Changing a minibinder at a polar site on a DUF1398 protein

Polar surfaces pose a chemical problem for a binder: charged and hydrogen-bonding groups are already well served by water, so covering them pays only if they receive suitable partners. This site, on a DUF1398 domain-containing protein from Actinomycetota, mixes such groups with aromatic rings and exposed backbone. All the structures and binding effects described here come from computation, and none has been measured.

Target sequence: MSSAIENLQAAHERAAQLRPRAHGFPLVAEVLRQAGVNRYHHSIPSGTTLYLTDAGAVVMQADPVVSGMTDVAPWNRDALIAAIRTDQAGDTSYSQFTRSCWEAGVVNYDVDLSGRTCTYAGAGGEQYVESYPQVEVDQR

Starting binder, a 76-residue minibinder: MSVEEKKKKIIELLKDDTKKIGLTVDELEKYADKLEEILGEDKASEKIDELIEMIKEDPNNKKVVLNYLSNLDQPR

Co-folded model of the target and the binder:
């Protein structure tokens, strides 16, 4: 019985209870940070997330985005930024956001919860880095 | 009202708006079930009441509720 898994499960429950009246990704990230998550890496085609936490590493396996052999789209920074802005506006589902990133040439993204950055990466070593704001989440 | 009846009610309130965020009605149904998996029956029942109340307060909250459901335990 991994305490890292228990911590992540509790974090997801807490985020689900605080939303939607409390906002968006910065809130979810702070809840994860308070639960001991230091960073995580999401592989878009495979749907695999690696969480690195104070209590150990955890893999969460979701449904893959692709099957079989599939070409990676050329990197398109403007399309990626458009996908991010649509997501920030609440105008997309997560599955649509992920598909848009894949079609913009993104193969993975990495979230550093200490530095509050999201790094989107392409197959040719391309990167786009965005910061997100600090938010207050009362833990008492 | 049972949690299953509440799920049906919120799906009915949202079904005509799912395409606006790239979601099918079948996917919406799966997310309503996911909410119960994450929170458990009692807390999910209370959360669904909250979501329905938000929609009654302002129909523009339909987009917020759809976004919330479609992003439950996703990694970001």
């Amino acid at each position: 019985m991994s305490s890292a898994i228990e911590n992540l499960q509790a974090a997801h429950e807490r985020a689900a209870q605080l939303r939607p009246r409390a906002h968006g990704f910065p809130l979810v990230a702070e809840v994860l940070r308070q639960a001991g998550v230091n960073r995580y890496h999401h592989s878009i085609p495979s749907g695999t997330t690696l969480y690195l936490t104070d209590a150990g590493a955890v893999v969460m396996q979701a449904d893959p985005v692709v099957s079989g052999m599939t070409d990676v789209a050329p990197w398109n920074r403007d399309a990626l930024i458009a996908a991010i802005r649509t997501d920030q506006a609440g105008d997309t589902s997560y599955s649509q956001f992920t598909r848009s990133c894949w079609e913009a040439g993104v193969v993975n993204y990495d979230v550093d919860l200490s530095g509050r950055t999201c790094t989107y990466a392409g197959a040719g070593g391309e990167q786009y880095v965005e910061s997100y704001p600090q938010v207050e989440v009362d833990q008492r | 009202m049972s949690v299953e009846e509440k799920k049906k009610k919120i799906i009915e309130l949202l079904k005509d708006d799912t395409k606006k965020i790239g979601l099918t009605v079948d996917e919406l149904e799966k997310y309503a079930d996911k909410l119960e998996e994450i929170l458990g029956e009692d807390k999910a029942s209370e959360k669904i009441d909250e979501l329905i109340e938000m929609i009654k307060e302002d129909p523009n909250n339909k987009k917020v509720v759809l976004n919330y459901l479609s992003n439950l335990d996703q990694p970001r």

The binder's four helices and its loops face a stretch of the target from His12 to Arg21 and another from Asp87 to Arg99, while its tail reaches toward the target's strands. Each mutant is built on the current lead, initially the starting binder, and compared with it.

Mutant 1. K43E leaves the predicted hold on the target far looser than that of the current lead. Lys43, in binder helix 3, forms a salt bridge with target Glu13 and rests against Gln17. The mutant has no reliable bound structure, but glutamate would plausibly turn that attraction into repulsion between acids. Lysine stays.

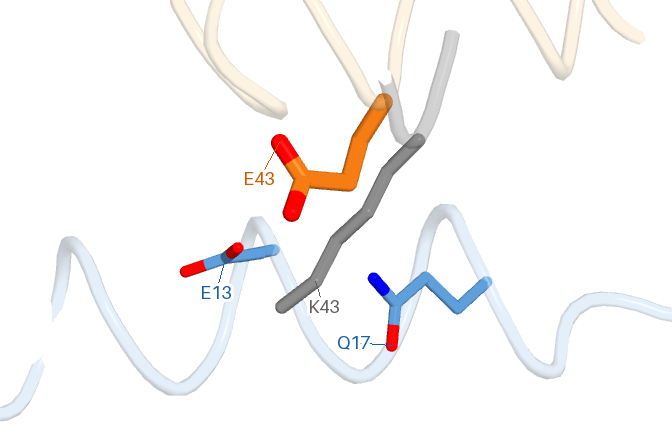
K43E beside target Glu13 and Gln17, with the old side chain gray, the new one orange and target residues blue. The close-ups each come from a single predicted structure, whose polar contacts are dashed; the description keeps to bonds found in a majority of the models.

Mutant 2. The bottom line on N71A is much poorer predicted binding. Asn71, in binder helix 4, lies against target Tyr94, and with alanine the binder cannot be placed with confidence. A methyl group may be too small to maintain that contact, so the change is dropped.

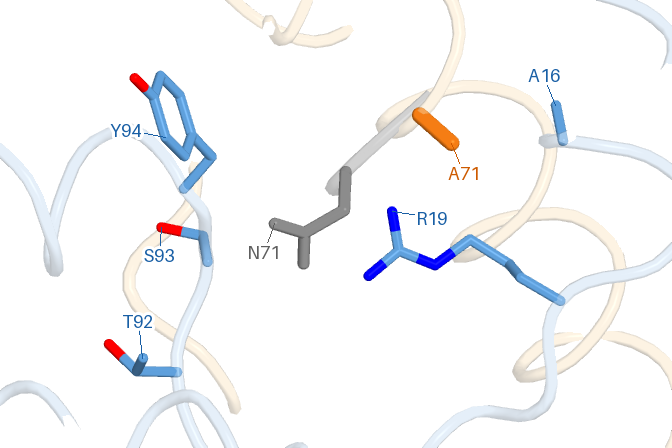
N71A with target Arg19, Thr92, Ser93 and Tyr94.

Mutant 3. With K47I, the modelled hold loosens greatly. Lys47, in binder helix 3, lies along target Gln17 and hydrogen-bonds to the backbone of Gln17 and Arg19. Isoleucine's side chain cannot donate such bonds, which may be why no trustworthy complex emerges. The current lead stands.

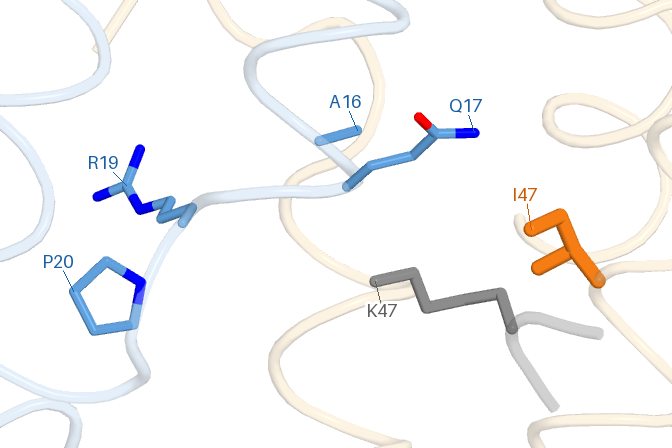
K47I with target Ala16, Gln17, Arg19 and Pro20.

Mutant 4. In simulations of the complex, I21Q binds about as favorably as the current lead. Ile21, in binder helix 1, covers target Asp91, Thr92 and Ser93 and bonds to Ser93 through its backbone. Glutamine trades all this for a backbone hydrogen bond to Gln96. Binder Ser70 and Asn71 gain hydrogen bonds to the backbone of target Tyr94 and Thr92, respectively, perhaps compensating. The change is not kept.

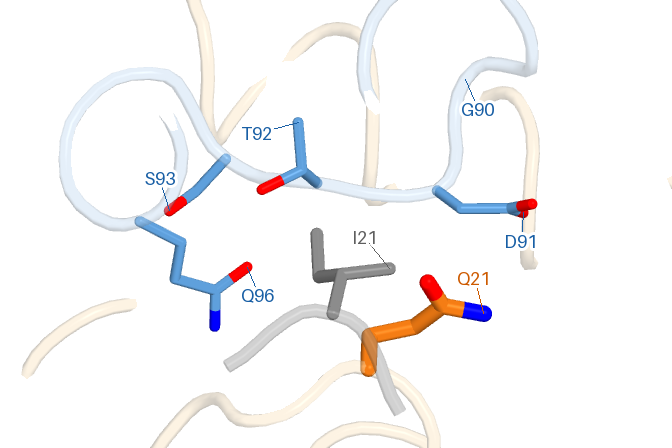
I21Q with target Asp91, Thr92, Ser93 and Gln96.

Mutant 5. L39E and E57Q together leave the computed hold far looser. Leu39, in binder helix 2, sits against target Glu13, Ala16 and Gln17, while Glu57, in helix 3, pairs with target Arg21. The mutant yields no dependable pose. An acid beside Glu13 could be costly, as could losing the ion pair, and the effects cannot be separated. Both changes are discarded.

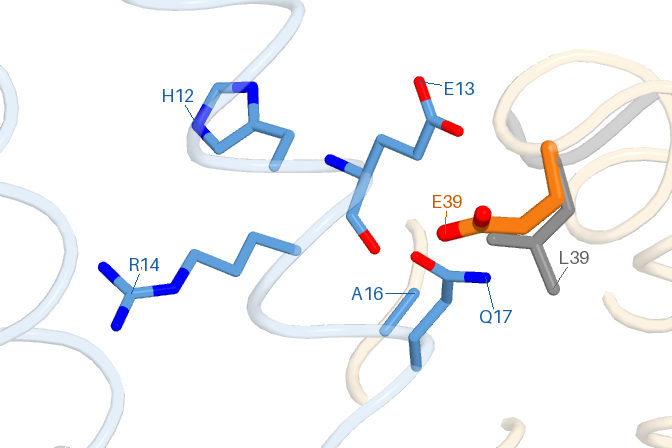
L39E, laid onto the earlier design's pose, near target Glu13, Ala16 and Gln17.

Mutant 6. For K20A with L39I, the bottom line is much poorer predicted binding. Lys20, in binder helix 1, only grazes target Asp91, and the mutant's placement is uncertain. Isoleucine branches closer to the backbone than leucine and might fit poorly against target Ala16 and its neighbors, but losing the lysine's charge could also matter. Neither change is kept.

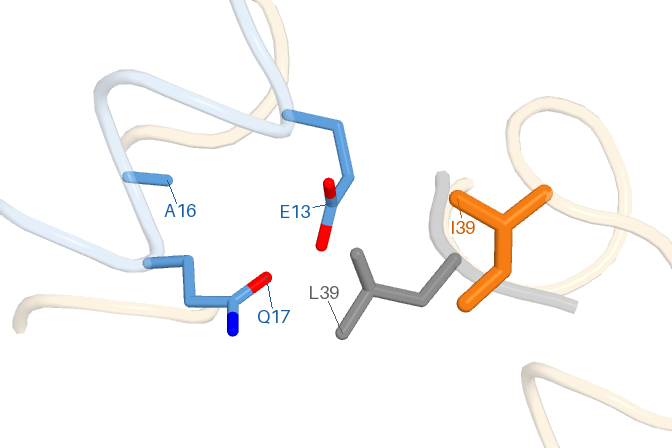
L39I with target Glu13, Ala16 and Gln17.

Mutant 7. With G22Q, the predicted hold is essentially unchanged. Gly22, in a binder loop, brushes target Ser93 and Gln96, and glutamine is just as peripheral, skimming Gln96 and Arg99. Binder Ile21 loses its hold on Ser93, while helix 4 gains hydrogen bonds to the backbone of target Gly90, Thr92 and Tyr94. The exchange appears even, and glycine stays.

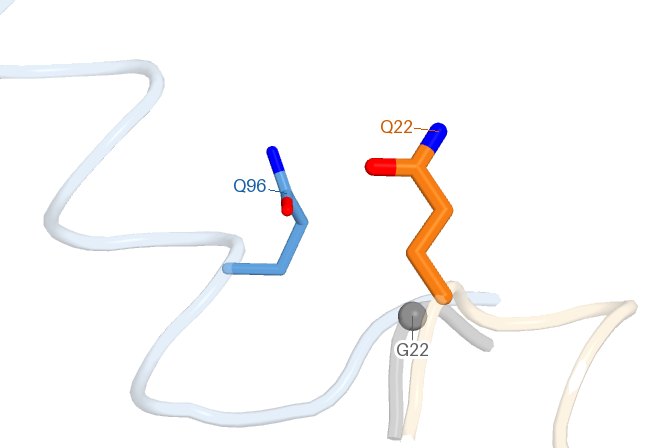
G22Q beside target Gln96.

Mutant 8. In the simulated complex, K47Y binds far less favorably than the current lead. No credible bound arrangement is found. Tyrosine can donate a hydrogen bond, but its rigid, uncharged ring probably cannot reach the backbone of target Gln17 and Arg19 as lysine does. Together with K47I, this suggests a need for a flexible, positively charged donor, so Lys47 remains.

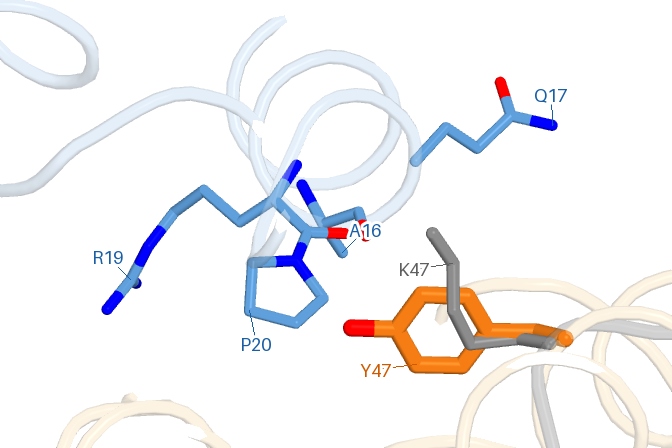
K47Y, laid onto the earlier design's pose, near target Gln17, Arg19 and Pro20.

Mutant 9. L39H with R76I leaves the modelled hold much looser. Histidine makes only glancing contact with target Glu13 and Ala16, where leucine sat snugly. At the binder's tip, Arg76 lies against target Phe25 and Tyr94 and forms a salt bridge with Asp87; isoleucine instead touches Val28 and Leu32. Binder Ile21 also lets go of Ser93. Either change could be responsible, and both are dropped.

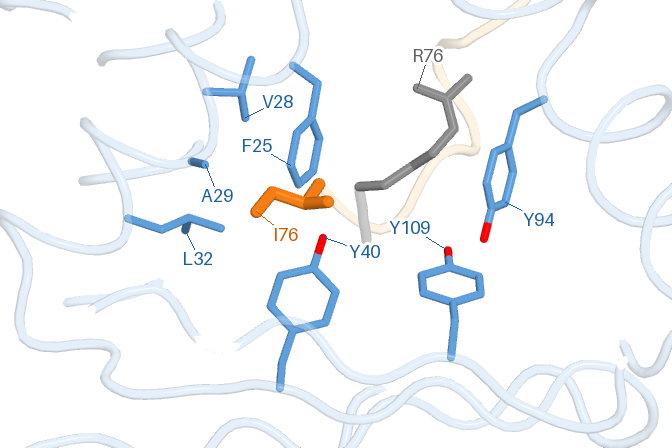
R76I with target Phe25, Val28, Leu32 and Tyr94.

Mutant 10. The bottom line on N71Y is greatly improved predicted binding. Where asparagine touched only target Tyr94, tyrosine spreads across Thr92, Ser93 and Tyr94 and hydrogen-bonds to Asp87. Binder Ser70 also gains a bond to the Tyr94 backbone, and Asp73 meets target Met60. The ring probably supplies broad contact while its hydroxyl satisfies the acid, consistent with the loss seen with little alanine. This mutant becomes the current lead.

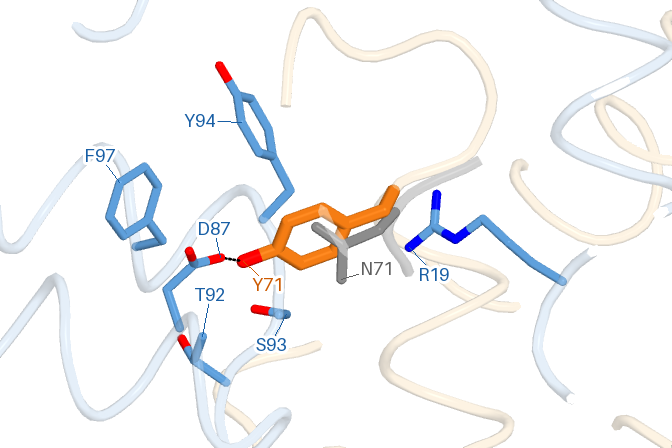
N71Y with target Asp87, Thr92, Ser93 and Tyr94.

Mutant 11. With I21K and L39R, the computed hold loosens sharply. The changes replace hydrophobic contacts, near target Ser93 and Ala16 respectively, with long, charged side chains, and the bound position becomes unclear. Although target Asp91 and Glu13 are nearby, an opposite charge alone evidently does not ensure a fit. The cost cannot be assigned to one change, and neither is kept.

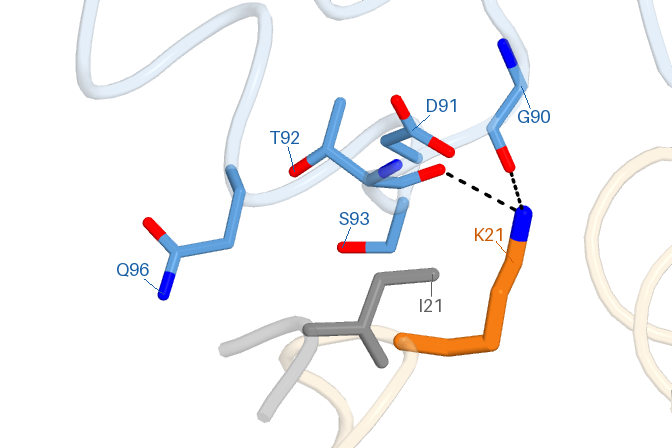
I21K with target Asp91, Thr92, Ser93 and Gln96.

Mutant 12. In simulations, I21E with M54L binds far less favorably than the current lead. Glutamate retains a backbone hydrogen bond to target Ser93 but loses isoleucine's packing, and it brings an acid near Asp91. Leucine, in binder helix 3, touches target Pro20 and Arg21 just as methionine did, though binder Glu50 loses its salt bridge to Arg21. Charge repulsion at binder position 21 is a possible cause, but is not tested alone. The pair is dropped.

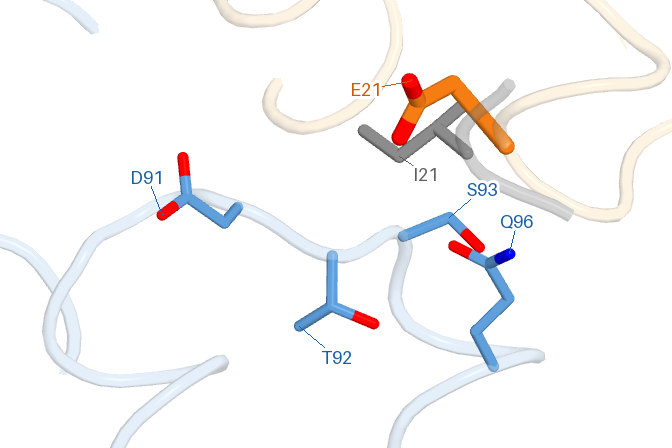
I21E with target Asp91, Thr92, Ser93 and Gln96.

Mutant 13. I21L and Y68L leave the predicted hold far looser. Tyr68, in binder helix 4, lies over target Ala16, Arg19 and Pro20 and hydrogen-bonds to the Ala16 backbone. Leucine has neither its ring nor its hydroxyl, and no convincing complex results. Since position 21 accepted glutamine earlier, Y68L is the likelier cause, though I21L may contribute. Both are set aside.

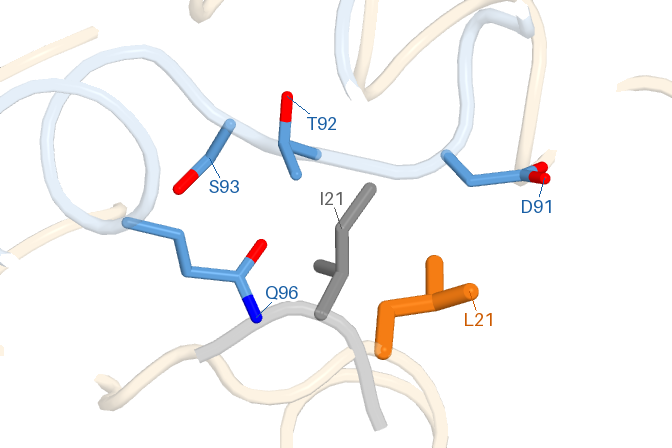
I21L with target Asp91, Thr92, Ser93 and Gln96.

Mutant 14. The bottom line on V64E is that predicted binding is about the same. Valine and glutamate, in binder helix 4, both rest against target Pro20, so the carbons of the glutamate seem an adequate substitute. The salt bridge between binder Glu50 and target Arg21 disappears again, this time without evident cost. Valine stays.

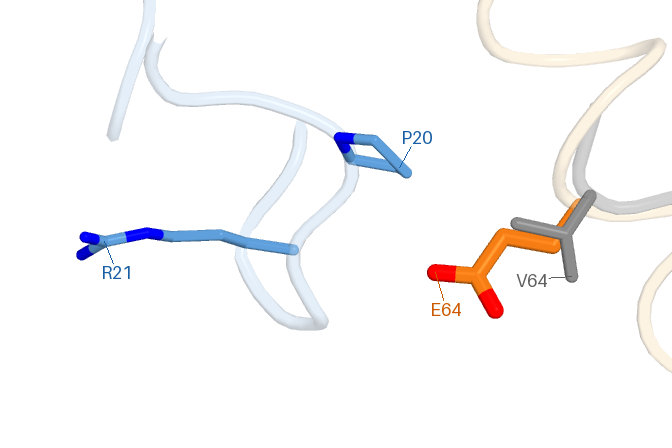
V64E with target Pro20 and Arg21.

Mutant 15. With D73G and Q74E, the modelled hold tightens. In the binder's tail, Asp73 touched target His12 and Met60, whereas glycine hardly reaches His12. Glu74 lies against target Tyr94 as glutamine did. The gains appear elsewhere: binder Arg76 adds a salt bridge to Glu130, Gly22 bonds to Ser93 and Ile38 meets His12, although Ser70 loses its bond to Tyr94. Glycine may let the tail settle differently, but neither change can be credited alone. Both pass into the new current lead.

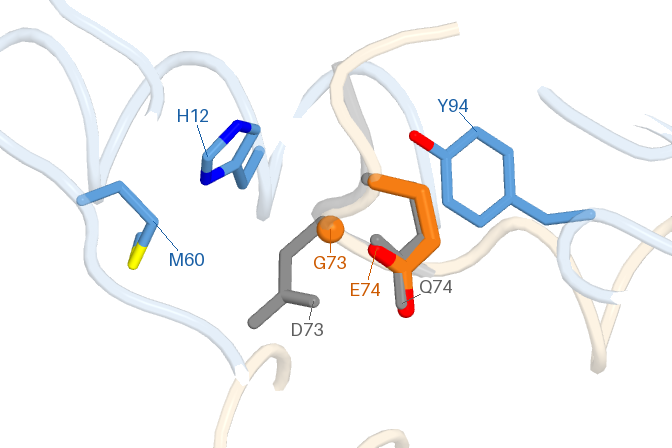
D73G and Q74E with target His12, Met60 and Tyr94.

Mutant 16. In the simulated complex, R76W binds about as favorably as the current lead. Binder Arg76 sits among target Phe25, Tyr94 and Phe97, forms salt bridges with Asp87 and Glu130, and hydrogen-bonds to Tyr120. Tryptophan gives up the salt bridges but hydrogen-bonds to Asp87 and lies against Arg19, Gly24, Phe25 and Val28. Its broad ring may make up for the lost charge. Arginine is retained.

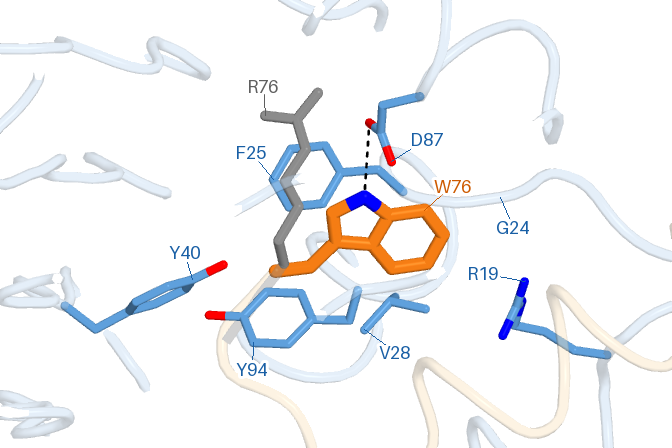
R76W with target Arg19, Phe25, Val28 and Asp87.

The best design overall is mutant 15, which carries N71Y, D73G and Q74E. It is predicted to bind far better than the starting binder, with a confidently modelled interface.

Final sequence: MSVEEKKKKIIELLKDDTKKIGLTVDELEKYADKLEEILGEDKASEKIDELIEMIKEDPNNKKVVLNYLSYLGEPR

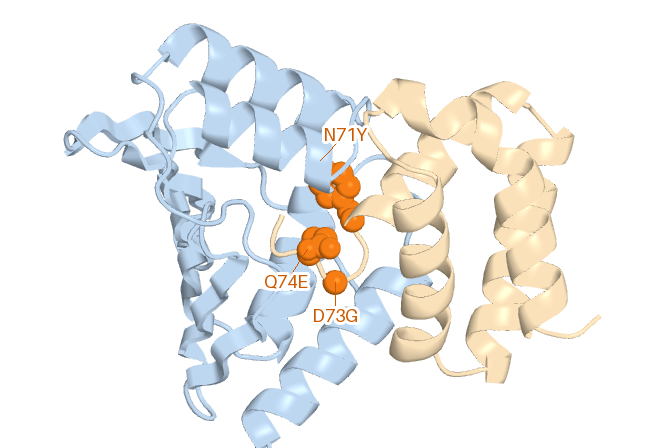
The final complex, with the target pale blue, the binder pale orange and the side chains that differ from the start as orange spheres.

What this target appears to want is broad side chains that also supply a hydrogen bond, supported by well-placed positive charges. The predictions favor tyrosine at binder position 71, covering target Thr92 to Tyr94 and bonding to Asp87. They favor lysine at 43, opposite Glu13, and at 47, reaching the backbone of Gln17 and Arg19. Tyr68 and Leu39, around target Ala16, also look worth keeping, though they were only changed alongside other residues. Position 76 accepts arginine or tryptophan, both large and able to bond to Asp87, and Gly73 with Glu74 is favored as a pair.

There is some latitude at the other positions tested singly: glutamine at 21 or 22 and glutamate at 64 make little predicted difference. The predictions argue against an acid at 43, a bulky uncharged residue at 47 and a very small side chain at 71, and, less certainly, against a charge at 21 or any of the tested replacements for Leu39.